Scientist: A loop tyrosine in the CXC domain of Arabidopsis MEDEA, a histone methyltransferase, sits against helices 2 and 5 of our 90-residue minibinder.

The target is: RYPPALKKTTSGEAKFYKHYTPCTCKSKCGQQCPCLTHENCCEKYCGCSKDCNNRFGGCNCAIGQCTNRQCPCFAANRECDPDLCRSCPLSCGDGTLGETPVQIQ

The starting binder is: SEEEVEELVERMARVLGIRNAHGLMILLALVRMLIEHGYREELERVFNNPNTSDDERLDYLERVLERYPDDDLYRDFRRRVRRVRRRRRQ

Predicted structure:
């Protein structure tokens, strides 16, 4: 488990993962990458190459298969992202989105 | 000051429907960029005022994020604001 991004919570529980800043690497990330230094994945907003080994790759789950731990997005406590996930045609409403449902395209 | 940023993130997350740890981490990155661009006081005025409606908060976010049309993080959050707004109109 990674330490939280923010240290303080109202109940003493961690609320945030780690601080993230898009990296400005121009190729595959090395040890100098701030995402690697902070033990974060690179995200789609980073400047590194699309084949960077530190990028989160999304999922290729079949319909209805994004609500259990076999889905990498669900296991990582992430919404599926239509820019990353190839085969997810449904909203990944695993109950962790807020009170207002947001459809995943 | 860190506590003030946390309060902003929590209030923005509620309006945007973000509850998961990854989404909160990305929202924190957005808030820091907005603060670096000089929007701290506006954000506090909009989100810390209990009389500001959620629609007004969404309108504010859309306007600020449109000022940076080529930034991928801002573009992604503009898409989320529009999805949330469409959901609320149903």

Colleague: That is target Y45, touched by binder I26, L73 and D76. All structures and outcomes here are computed predictions, not measurements. Swapped residues are the binder's, their partners are the target's, and each round is compared with the best design so far, the template.

Scientist: What about R32→Q + D72→V + R80→Y? R32 hydrogen-bonds to H19, D72 grazes K44 and Y45, and R80 salt-bridges E79.

Colleague: It is predicted to bind worse. Q32 keeps its bond and V72 meets Y45, so the lost E79 bridge may be the cost.

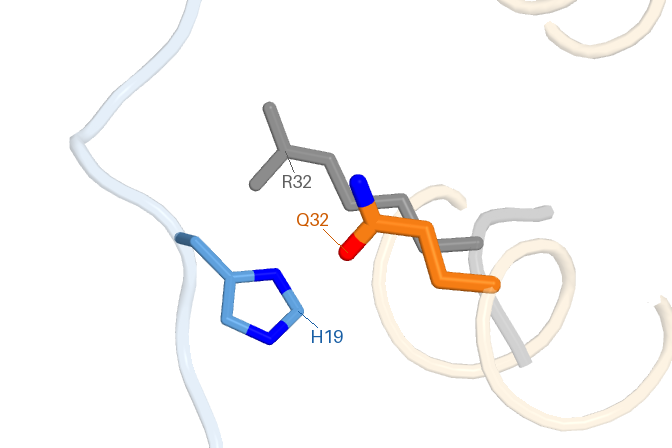
R32→Q beside target H19, with the old side chain gray, the new orange and the target blue. The close-ups each come from a single predicted structure, whose polar contacts are dashed; the text goes by what most predictions agree on, which may be fewer bonds.

Scientist: And H22→N + L24→Y + L73→M? H22 hydrogen-bonds to E43 and R78, L24 has no steady partner, and L73 touches Y45.

Colleague: Predicted binding is about the same. N22 loses E43, but Y24 reaches F16 and M73 adds Y20 and P22, perhaps compensating.

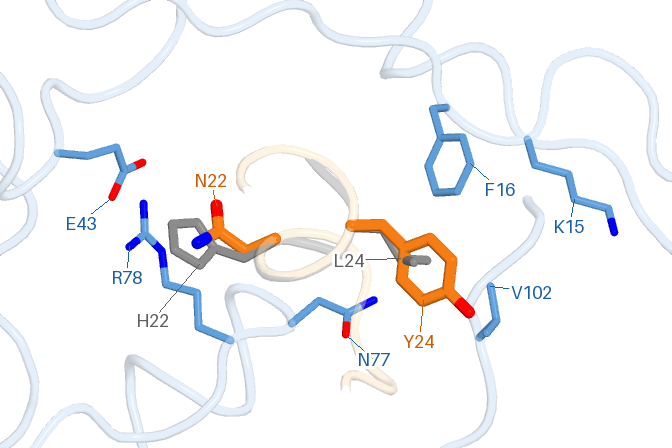
H22→N + L24→Y with target F16, E43, N77 and R78.

Scientist: R19→S + H22→N + D76→W? R19 skims T96, H22 holds E43 and R78, and D76 bonds to K44 and Y45.

Colleague: The modelled interface deteriorates sharply, leaving no reliable placement. Since H22→N was tolerated before, suspicion falls on replacing the small, charged D76 with tryptophan, though that swap isn't isolated.

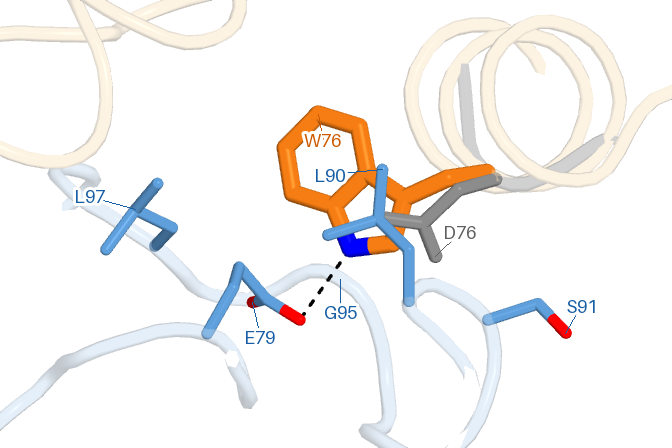
D76→W, with the old binder overlaid on the new pose, near target E79, L90 and S91.

Scientist: E6→Y + E10→Q + R19→N? On helix 1, E6 touches target L6 and E10 salt-bridges K15, while R19 skims T96.

Colleague: The modelled interface holds level. Y6 reaches Y17 and H19, and N19 bonds to T100, possibly offsetting the lost bridge.

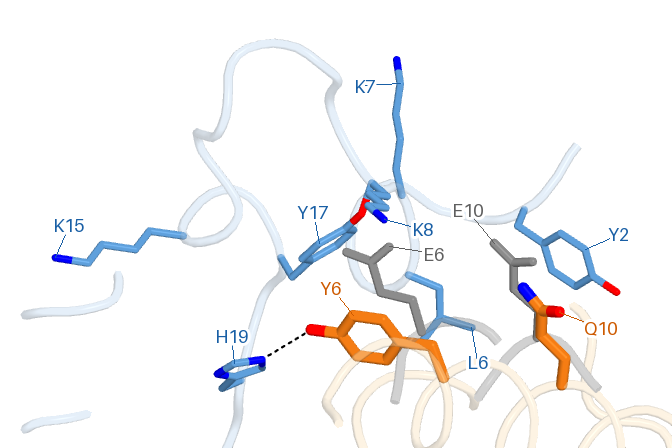
E6→Y + E10→Q with target L6, K15, Y17 and H19.

Scientist: N20→K + L28→G + D72→I? Loop residue N20 brushes N77 and R78, L28 touches target L6, and D72 grazes Y45.

Colleague: This is predicted to bind better and becomes the template. K20 lies against N77 and R78, I72 against Y45, and G28 has no steady partner. The added packing plausibly helps.

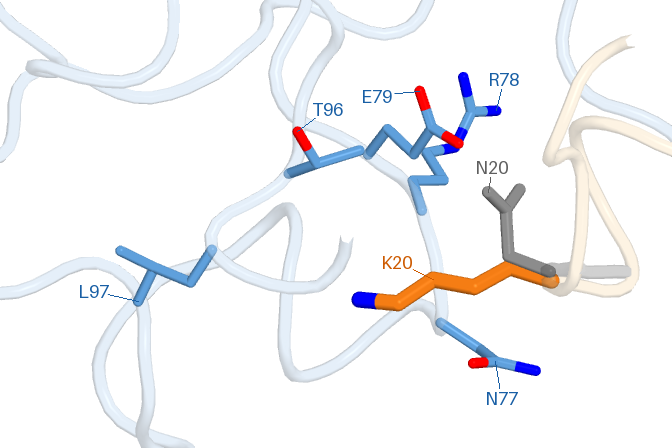
N20→K with target N77, R78 and E79.

Scientist: K20→N + M25→K + I72→D? That reverses two swaps and replaces M25, which rests on target Y17, K18 and Y20.

Colleague: The modelled interface deteriorates. K25 salt-bridges E43 but sits near positive R78, and binder H22 loses its bonds to both. The lysine may disrupt that network.

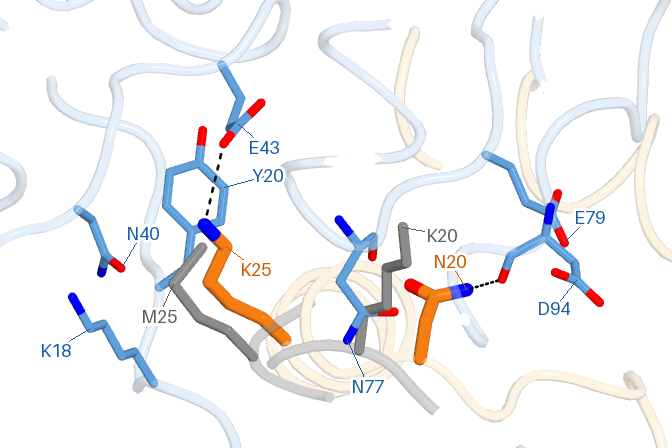
M25→K + K20→N with target K18, Y20, E43 and N77.

Scientist: K20→R + A21→P + E44→R? K20 touches N77 and R78, A21 brushes F16 and Y17, and E44 lacks a partner.

Colleague: Predicted binding hardly moves. R20 salt-bridges D94 and P21 meets Y17, without evident benefit.

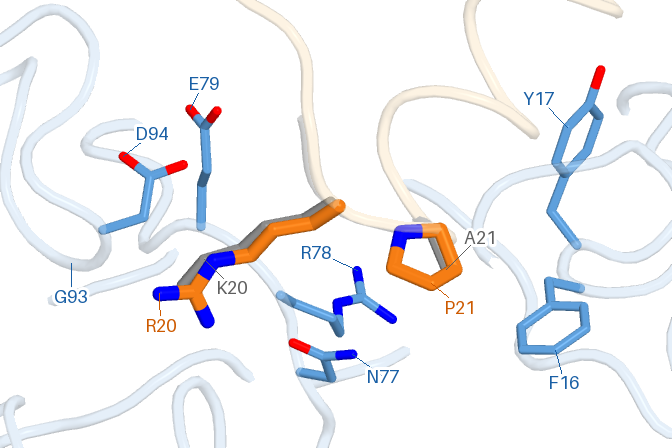
K20→R + A21→P with target Y17, R78 and D94.

Scientist: E10→M + L24→Q + R78→L? Of these binder residues, only L24 now has a steady partner, Y17.

Colleague: The prediction is essentially unchanged. Q24 largely releases Y17, but binder E6 picks it up, which may compensate.

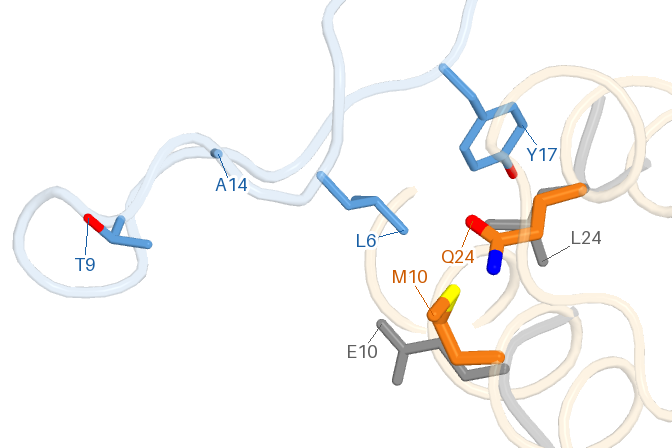
L24→Q + E10→M with target L6 and Y17.

Scientist: R32→N + I72→W + L73→F? R32 bonds to H19, and the other two rest on Y45.

Colleague: That design is predicted to bind worse. Short N32 scarcely reaches H19, and W72 leaves Y45 for K44 and D83. Those losses may outweigh F73's broader packing.

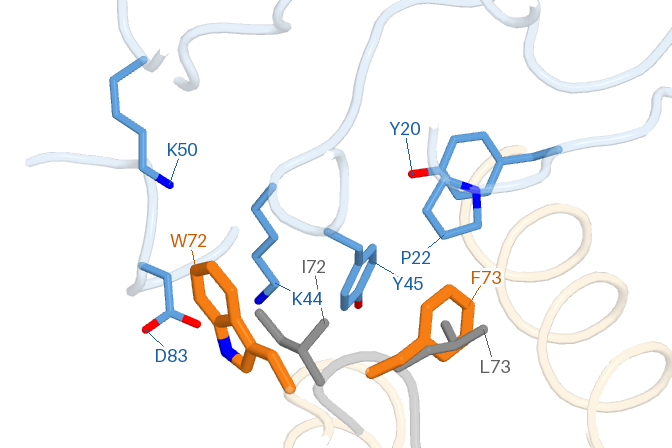
I72→W + L73→F with target Y20, K44, Y45 and D83.

Scientist: V9→F + A29→F + N49→I? V9 touches Y17, A29 touches Y20, and N49 has no partner.

Colleague: The modelled interface is no better or worse. Both rings keep those partners and F29 adds P22, but binder L24, M25 and I26 lose contacts, suggesting a trade.

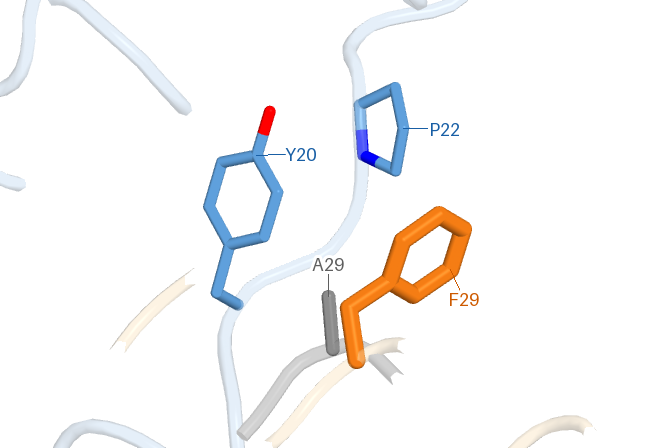
A29→F with target Y20 and P22.

Scientist: E6→H + E10→V + A21→P? E6 now touches K15, E10 nothing steadily, and A21 brushes F16 and Y17.

Colleague: The modelled interface improves, giving a new template. H6 hydrogen-bonds to Y17, and P21 nestles against F16 and Y17. Engaging these aromatics probably helps, although proline brought no gain in its earlier combination.

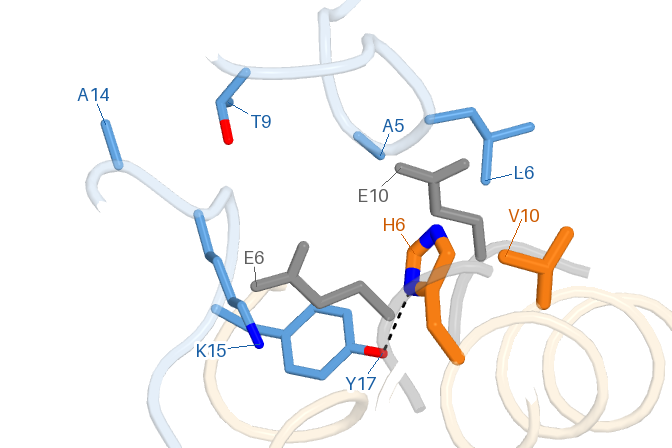
E6→H + E10→V with target L6, K15 and Y17.

Scientist: G17→L + K20→R + I72→L? Loop residue G17 grazes E79, K20 touches R78, and I72 touches Y45.

Colleague: It is predicted to bind slightly worse. L17 reaches L97, R20 salt-bridges D94 and L72 adds K44, but binder R79 loses its D83 bridge, a possible cost.

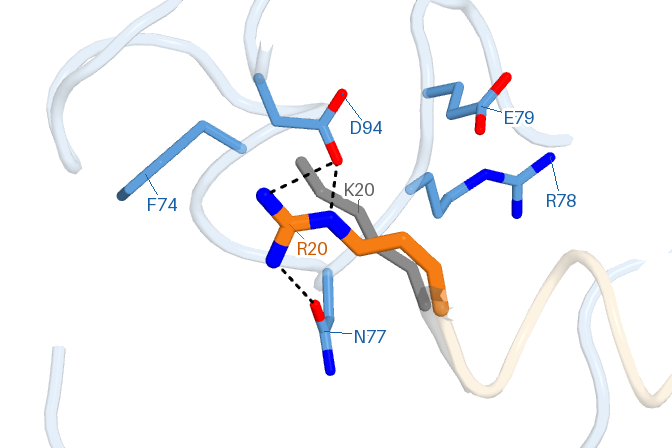
K20→R with target N77, R78 and D94.

Scientist: H6→E + I26→L + R87→N? H6 bonds to Y17, I26 sits among Y20, E43 and Y45, and R87 salt-bridges D94.

Colleague: The modelled interface deteriorates slightly. E6 trades Y17 for K15, L26 loses E43, and N87 moves to G98 and E99. Any of these could contribute.

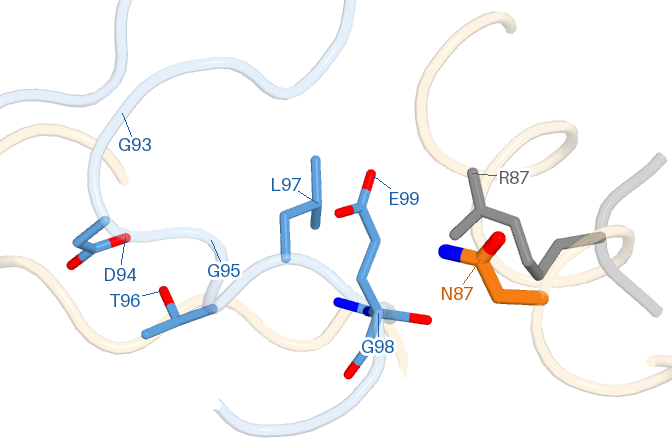
R87→N with target D94, G98 and E99.

Scientist: K20→R + E66→A + I72→L? K20 touches R78, I72 touches Y45, and E66, on helix 4, has no partner.

Colleague: This is predicted to bind slightly better and becomes the template. R20 spans F74, N77 and D94 and bonds to G93's backbone, while L72 keeps Y45. The same pair fared slightly worse alongside G17→L, so the accompanying swap seems to matter, though A66 makes no contact to explain it.

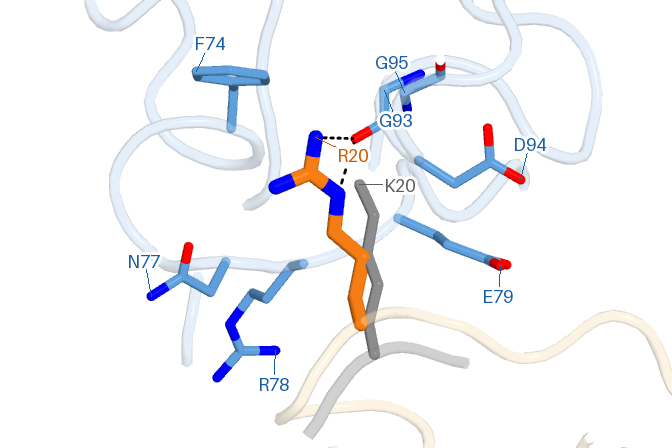
K20→R with target F74, N77, G93 and D94.

Scientist: H6→F + H22→N + L73→M? H6 bonds to Y17, H22 to E43 and R78, and L73 touches Y45.

Colleague: The modelled interface deteriorates. F6 leaves Y17 for target L6, K8 and A14, and N22 keeps only R78. The lost hydrogen bonds may outweigh M73's wider reach.

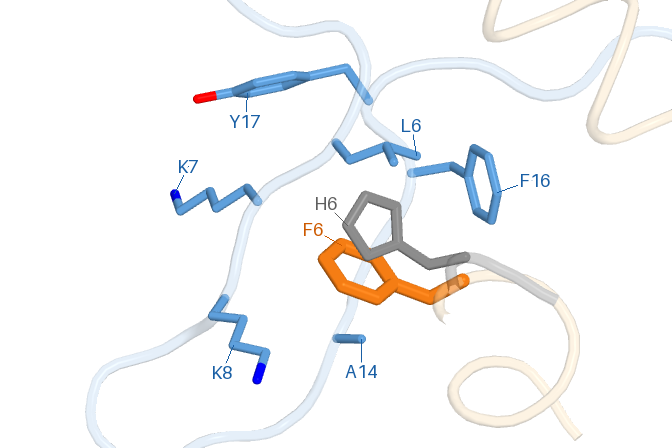
H6→F with target L6, K8, A14 and Y17.

Scientist: H6→L + L73→E + Q90→S? H6 holds Y17, L73 rests on Y45, and terminal Q90 is free.

Colleague: It is predicted to bind worse. The new leucine abandons Y17, as does binder L24, and E73 puts a charge against Y45's ring. Either change could hurt.

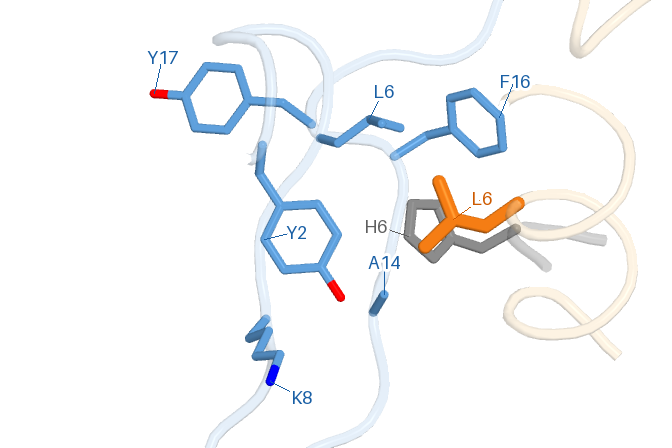
H6→L with target Y2, L6, A14 and Y17.

Scientist: R20→Y + H22→Q + L72→P? R20 bonds to G93, H22 to E43 and R78, and L72 touches Y45.

Colleague: The modelled interface deteriorates. The tyrosine lies broadly along the target's loops but loses G93, and Q22 loses the R78 bond. P72 keeps Y45 but may distort helix 5.

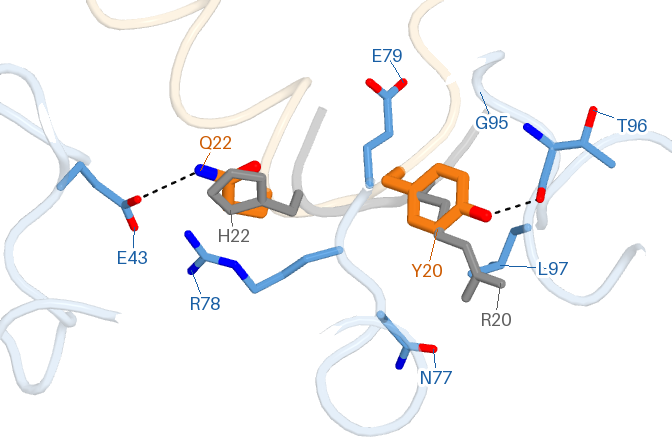
R20→Y + H22→Q with target E43, N77, R78 and T96.

Scientist: Which design comes out best?

Colleague: The one carrying E6→H + E10→V + N20→R + A21→P + L28→G + E66→A + D72→L. It is predicted to bind far better than the start, with moderate confidence in its interface.

Its sequence is: SEEEVHELVVRMARVLGIRRPHGLMILGALVRMLIEHGYREELERVFNNPNTSDDERLDYLERVLARYPDDLLYRDFRRRVRRVRRRRRQ

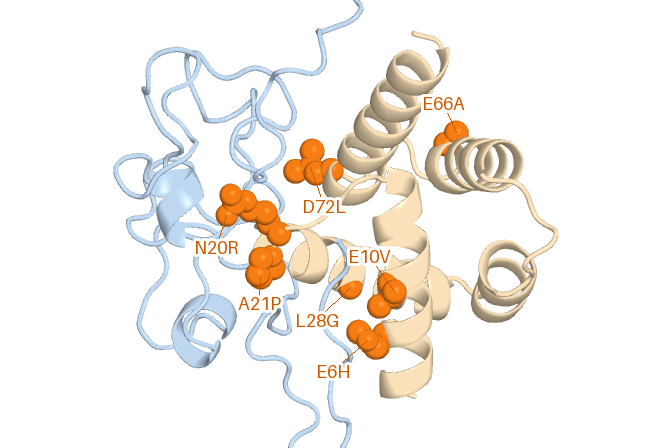
The final complex, target pale blue and binder pale orange, with changed side chains as orange spheres.

Scientist: So what does this target want?

Colleague: The predictions favor nonpolar packing on its aromatics: binder M25, I26 and A29 on Y20; I26, L72 and L73 on Y45; and V9, P21 and L24 around F16 and Y17. Around these, they favor polar partners: binder H6 for Y17, H22 for E43 and R78, R32 for H19, D76 for K44 and Y45, R79 and R80 for D83 and E79, and a long R20 reaching G93.

They disfavor designs with tryptophan at binder 72 or 76, proline at 72, lysine at 25, glutamate at 73, or a position 6 that gives up Y17. Since the swaps came in groups, each of these preferences remains an inference.